# Nanobody edits at the surface of a YchJ family protein

The starting design was a 123-residue nanobody modelled against a YchJ family protein from Actinomycetes. All structures and outcomes were computed, and none was confirmed by experiment. Numbering runs sequentially along each chain, without an antibody scheme.

Target: MPATTAEALMRSRFTAYVLGDEDHLFRSWHPRTRPPGPYCHPGTRWTRLEIHEVVEAGAPTGAGLPGPGEAIVDFTAHCTTSDMRGRPVGDALHERSLFRRRGGRWVYVEAVGDDSRGRRG

Starting binder: QVQLQESGGGLVQAGGSLRLSCTTSGLVSSIRELSWFRQAPGEEREFVGAIYLLGGSTDYADSVKGRFTISRDNAKNTFYLQMNSLKTEDTAVYYCAARAMGPSFGIPGSDYWGQGTQVTVSS

The binder sat across two regions. Its CDR loops and framework surrounded target D83, M84, R85 and R87, with nearby contacts to target D91. From CDR3, binder F105 reached into a hydrophobic pocket between target helix and strand residues. Each design was made from the best one so far, called the baseline.

## Design 1: E33→Y + D59→G

Binder E33, in CDR1, lay against target D83 and M84 and hydrogen-bonded to the M84 backbone. Binder D59, in CDR2, formed salt bridges with target R85 and R87. With both edits present, the predicted hold on the target loosened sharply. The variant could not be placed reliably. Losing either carboxylate could have been responsible.

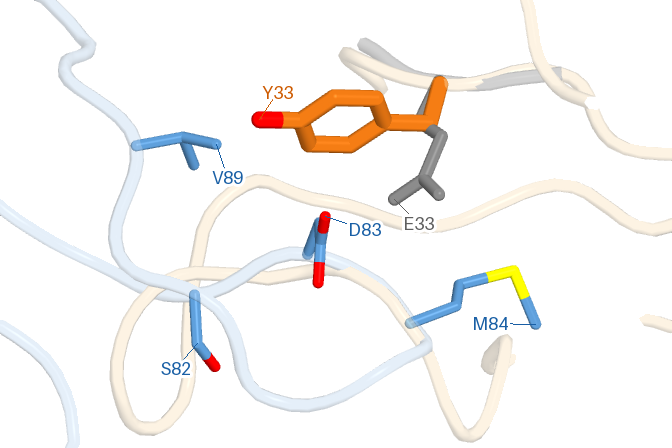
E33→Y is overlaid on the earlier pose near target D83 and M84, with the old side chain gray, the new one orange and target residues blue. Throughout, dashed lines are the polar contacts of just the one model drawn; some don't hold up in repeat predictions, and the text doesn't count them.

## Design 2: D111→F

Binder D111, in CDR3, rested against target M84. Adding this edit was predicted to make binding tighter, and it entered the baseline. F111 kept the contact, and a nonpolar ring probably suited methionine better than a carboxylate had. Binder R99 also exchanged its hydrogen bonds to target S82 and D83 for a salt bridge with D91, while binder Y52 and M101 reached target V89 and W46, respectively.

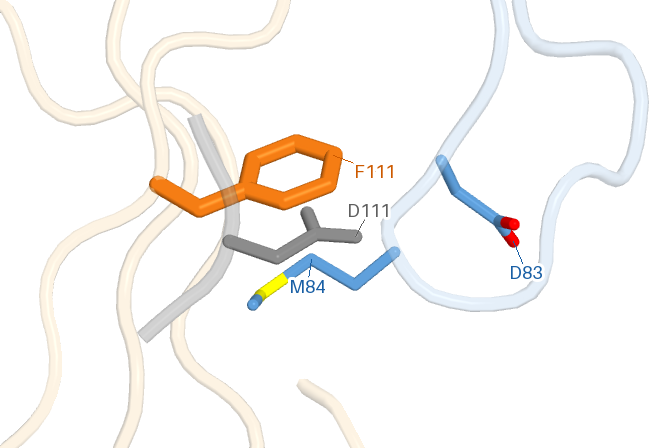
D111→F is shown beside target D83 and M84.

## Design 3: E33→M

Binder E33 bonded to the target M84 backbone but sat close to the like charge of target D83. Relative to the baseline, methionine greatly lowered predicted affinity. No dependable binding mode emerged. Methionine has a similar length but hydrogen-bonds poorly, suggesting that the backbone bond outweighed any charge repulsion.

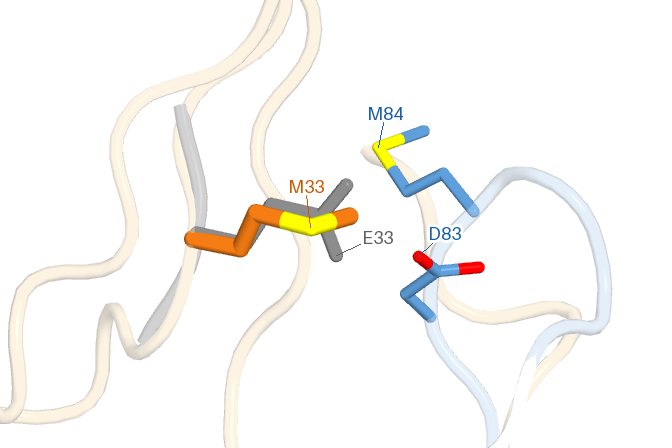
E33→M is superimposed on the earlier pose beside target D83 and M84.

## Design 4: E33→P

The same binder glutamate, which touched target D83 and M84, became proline. This variant was predicted to bind far less tightly than the baseline. Its position on the target was uncertain. Proline likewise lacks a side-chain acceptor, and it may also have distorted CDR1.

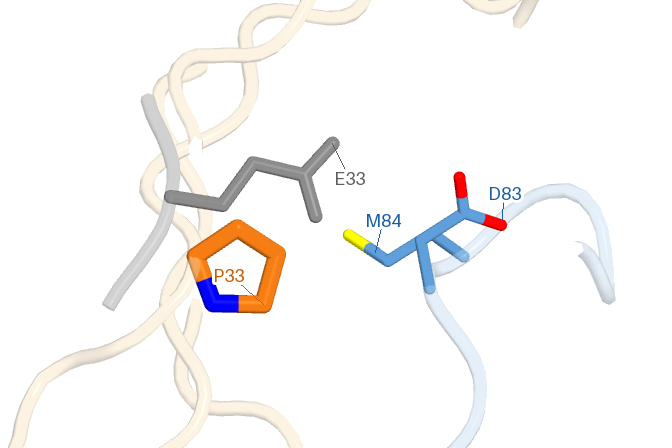
E33→P is shown with target D83 and M84.

## Design 5: Y52→N + F105→H

Binder Y52, in CDR2, hydrogen-bonded to target D83 and R85. Binder F105 filled the pocket lined by target M10, F14, Y17, W46, F75, A77 and L93. With these edits, the modelled hold weakened greatly. N52 made no lasting contact, and H105 left the pocket and only grazed target W29. Asparagine was probably too short and histidine too polar, although their effects could not be separated.

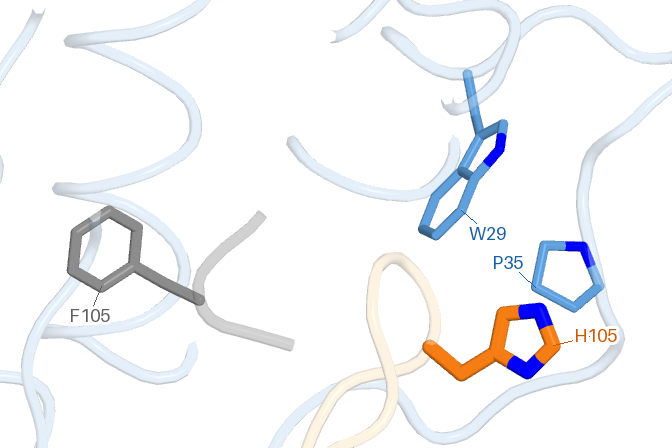
F105→H is shown near target W29 and P35, with the old binder overlaid on the new pose.

## Design 6: L54→D + S104→T

Binder L54, in CDR2, touched target D91. Binder S104, in CDR3, lay against target W29 and Y108, hydrogen-bonded to Y108, and bonded through its backbone to target Y17 and E95. The pair was expected to tighten binding, and both edits joined F111 in the baseline. D54 had no stable partner, T104 touched target A111, and the binder F105 backbone gained a hydrogen bond to target E95. Several other contacts disappeared, so the contact changes did not readily explain the gain.

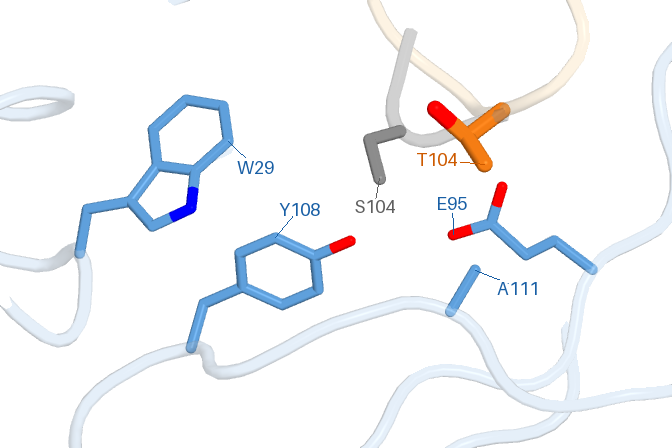
S104→T is shown among target W29, E95, Y108 and A111.

## Design 7: R99→S + F105→W

Binder R99, in CDR3, lay along target D83 and M84 and formed a salt bridge with D91, while binder F105 occupied the pocket. Against the baseline, the edits sharply reduced predicted affinity. W105 still fitted the pocket but lost the backbone bond to target E95, and S99 touched only target M84. The missing salt bridge and the larger ring were both plausible causes.

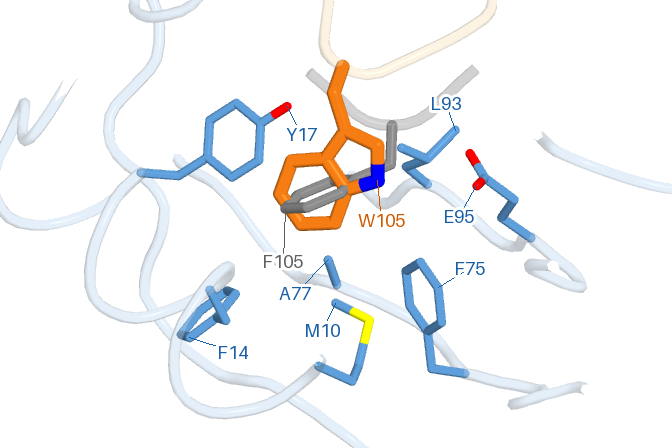
F105→W is shown among target M10, F14, Y17, F75, A77, L93 and E95.

## Design 8: R32→W

Binder R32, in CDR1, rested against target D91 and hydrogen-bonded to the target A92 backbone. The tryptophan variant was predicted to bind much more weakly than the baseline. It had no well-defined placement. A flexible, positive hydrogen-bond donor probably suited this acidic stretch of strand better than a rigid ring.

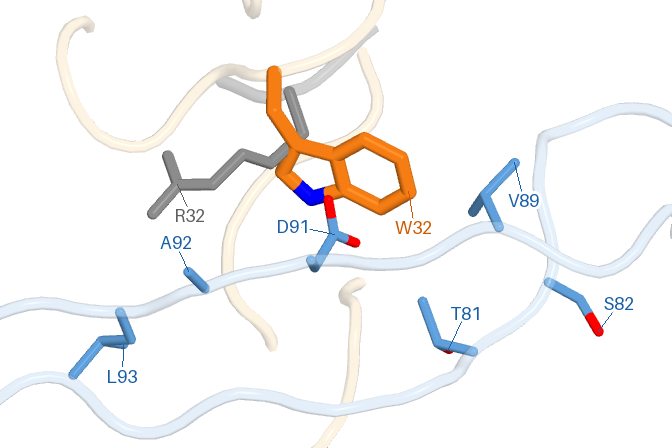
R32→W is laid onto the earlier pose near target V89, D91 and A92.

## Design 9: D59→Y + R99→H + F111→L

Binder D59 paired with target R85 and R87, binder R99 paired with target D91, and binder F111 touched target M84. With the edits in place, the predicted grip loosened markedly. The complex could not be modelled with confidence. Removing charged partners on both sides of the site was a likely cause, though leucine's contribution remained unknown.

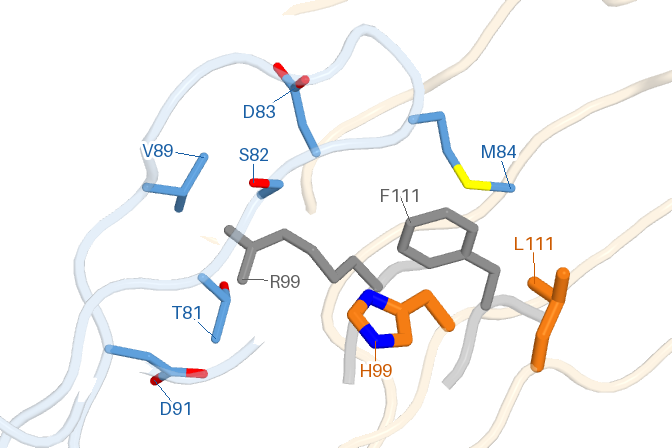
R99→H + F111→L are shown near target D83, M84 and D91.

## Design 10: Y52→E + A97→V + P108→Y

Binder Y52 hydrogen-bonded to target D83, R85 and R87. In CDR3, binder A97 touched target M84 and binder P108 touched target H41. Adding these edits was predicted to make binding far weaker. V97 retained M84 and Y108 met target T44 and W46, but E52 had no consistent contact, and binder E33 lost M84. The new CDR3 contacts apparently could not offset the disruption around target D83 and M84.

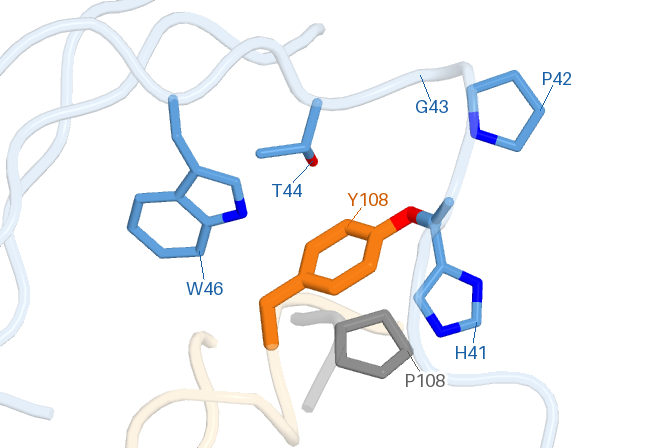
P108→Y is shown near target H41, T44 and W46.

## Design 11: E33→N + G106→V

Binder E33 bonded to the target M84 backbone, and binder G106, in CDR3, brushed target Y17, Y39, H41 and W46. Compared with the baseline, the pair greatly lowered computed affinity. No reliable pose was found. Asparagine may have been too short to replace glutamate, but valine could also have strained CDR3.

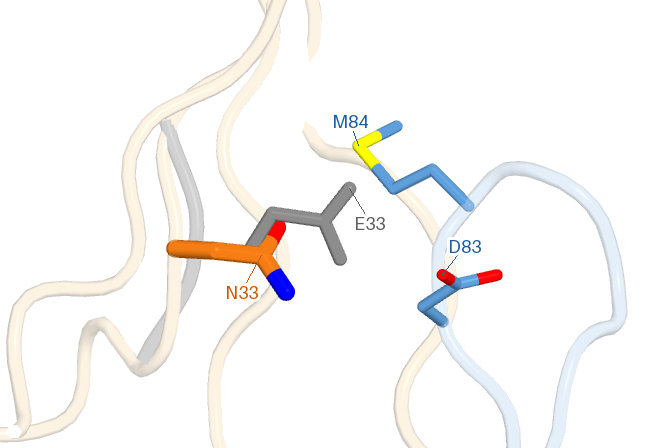
E33→N is overlaid on the earlier pose beside target D83 and M84.

## Design 12: A98→V + F105→Y + F111→P

Binder A98, in CDR3, skimmed target M84, binder F111 rested on it, and binder F105 sat in the pocket. This variant was predicted to bind less tightly than the baseline. Y105 stayed in the pocket, and V98 and P111 contacted M84 much as their predecessors had. However, binder A97 lost M84 and binder Y52 no longer lay against target D83. Poorer packing there or a buried hydroxyl might have accounted for the decline.

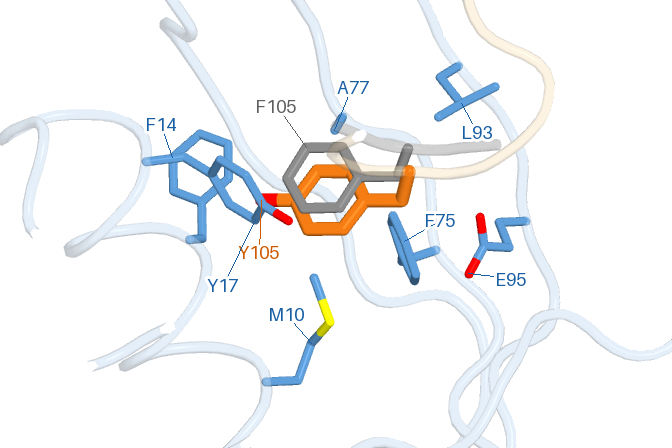
F105→Y is shown among target M10, F14, Y17, F75, A77, L93 and E95.

## Design 13: A97→W + R99→S + F111→E

All three original binder residues touched target M84, and R99 also paired with target D91. Once they were replaced, the modelled hold loosened severely. The binder's placement was unresolved. Crowding by tryptophan, loss of the salt bridge and a charge beside methionine could each have contributed.

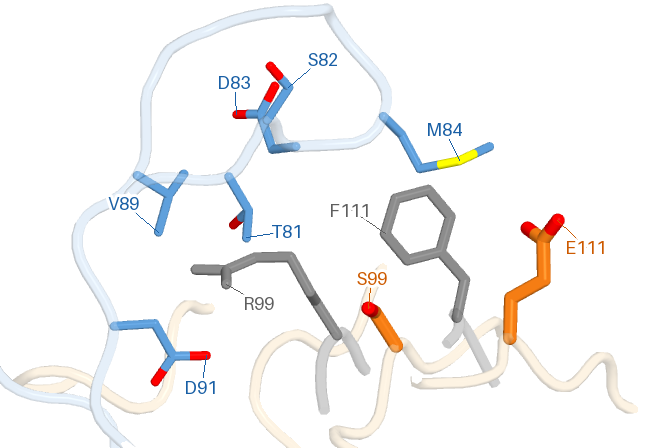
R99→S + F111→E are shown near target D83, M84 and D91.

## Design 14: F105→Y + F111→R

Binder F105 occupied the pocket and binder F111 lay against target M84. These edits were expected to weaken binding substantially. The pose shifted: R111 kept M84 and bonded to the target S82 backbone, while Y105 moved out to target W29, P35 and Y108. Tyrosine had remained in the pocket in design 12, so its hydroxyl alone was unlikely to explain the move.

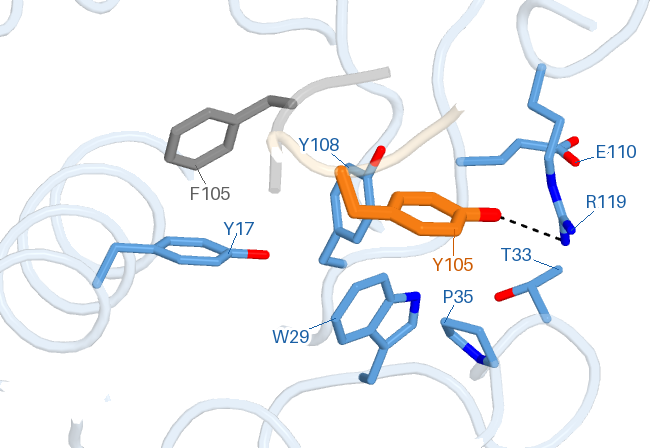
F105→Y is shown near target Y17, W29, P35 and Y108.

## Design 15: D59→Y + R99→Y + F105→D

Binder D59 and R99 formed salt bridges with the target, and binder F105 filled its pocket. Relative to the baseline, the edits cut predicted affinity steeply. No trustworthy arrangement emerged. Tyrosines could not supply the charge pairing, and aspartate would probably have been costly to bury.

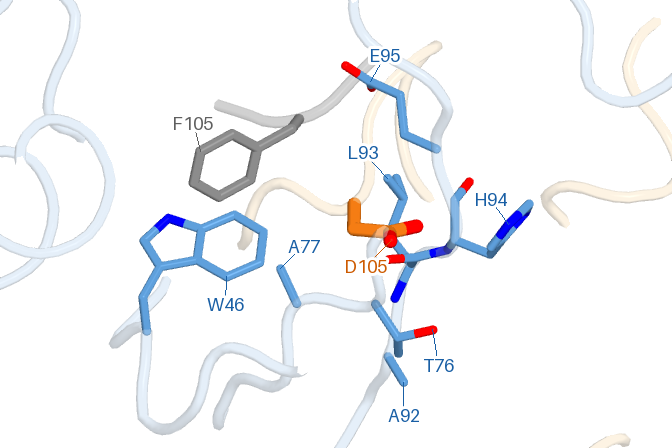
F105→D is superimposed on the earlier pose near target W46, A77, L93 and E95.

## Design 16: F105→M + G106→D + G109→P

Binder F105 sat in the pocket, G106 lightly touched its rim, and G109, also in CDR3, had no regular partner. This variant was predicted to bind far more tightly than the baseline and replaced it. M105 contacted target F14, Y17, W46, F75, A77 and L93, giving up M10 and the backbone bond to E95. D106 lay against target Y17, W29 and Y39 and bonded through its backbone to target H41, while P109 grazed target T44 and T81. Flexible pocket filling, fuller rim contact and a stiffer loop were all possible reasons, and no edit was tested alone.

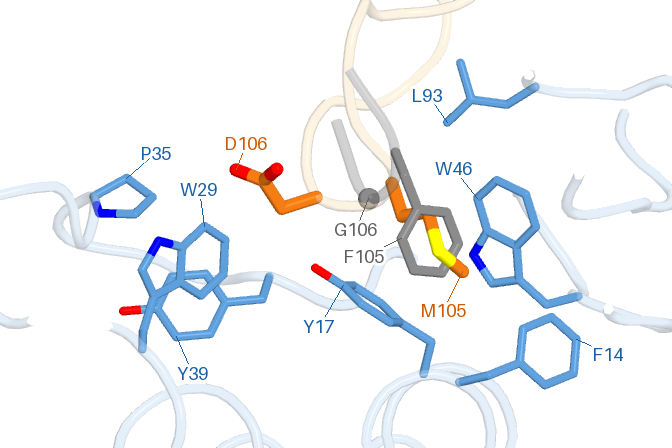
F105→M + G106→D are shown among target F14, Y17, W29, Y39, W46 and L93.

## The resulting binder

Design 16 was the best overall, with a confidently modelled interface and far stronger predicted binding than the start. It carried L54→D + S104→T + F105→M + G106→D + G109→P + D111→F.

Final binder: QVQLQESGGGLVQAGGSLRLSCTTSGLVSSIRELSWFRQAPGEEREFVGAIYLDGGSTDYADSVKGRFTISRDNAKNTFYLQMNSLKTEDTAVYYCAARAMGPTMDIPPSFYWGQGTQVTVSS

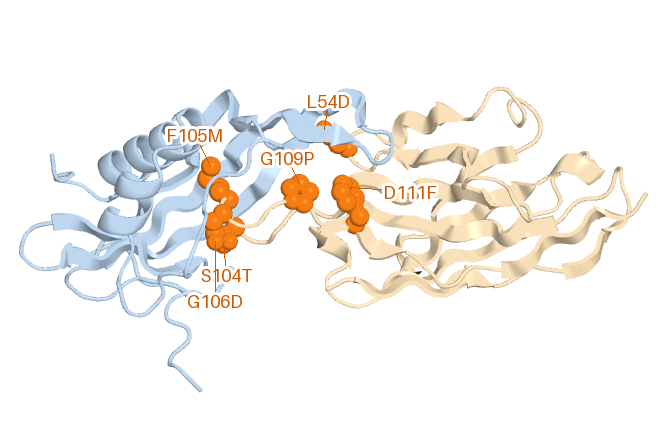
The final complex is shown with the target pale blue, the binder pale orange and side chains that differ from the start as orange spheres.

## What the predictions favored

The predictions favored a binder that engaged both regions. Around target M84, they favored binder E33 for its backbone hydrogen bond and phenylalanine at 111, alongside the unedited F37 and W113. The best designs also kept binder Y52 and D59 facing target R85 and R87, and binder R32 and R99 beside target D91. At the pocket, they had a nonpolar side chain at binder position 105: phenylalanine or, in the best design, methionine together with D106 and P109.

The clearest edits to avoid were E33→M, E33→P and R32→W, each sharply unfavorable alone. Replacing binder Y52, D59 or R99, or putting a polar residue at 105, was also disfavored, though that evidence came only from combined edits.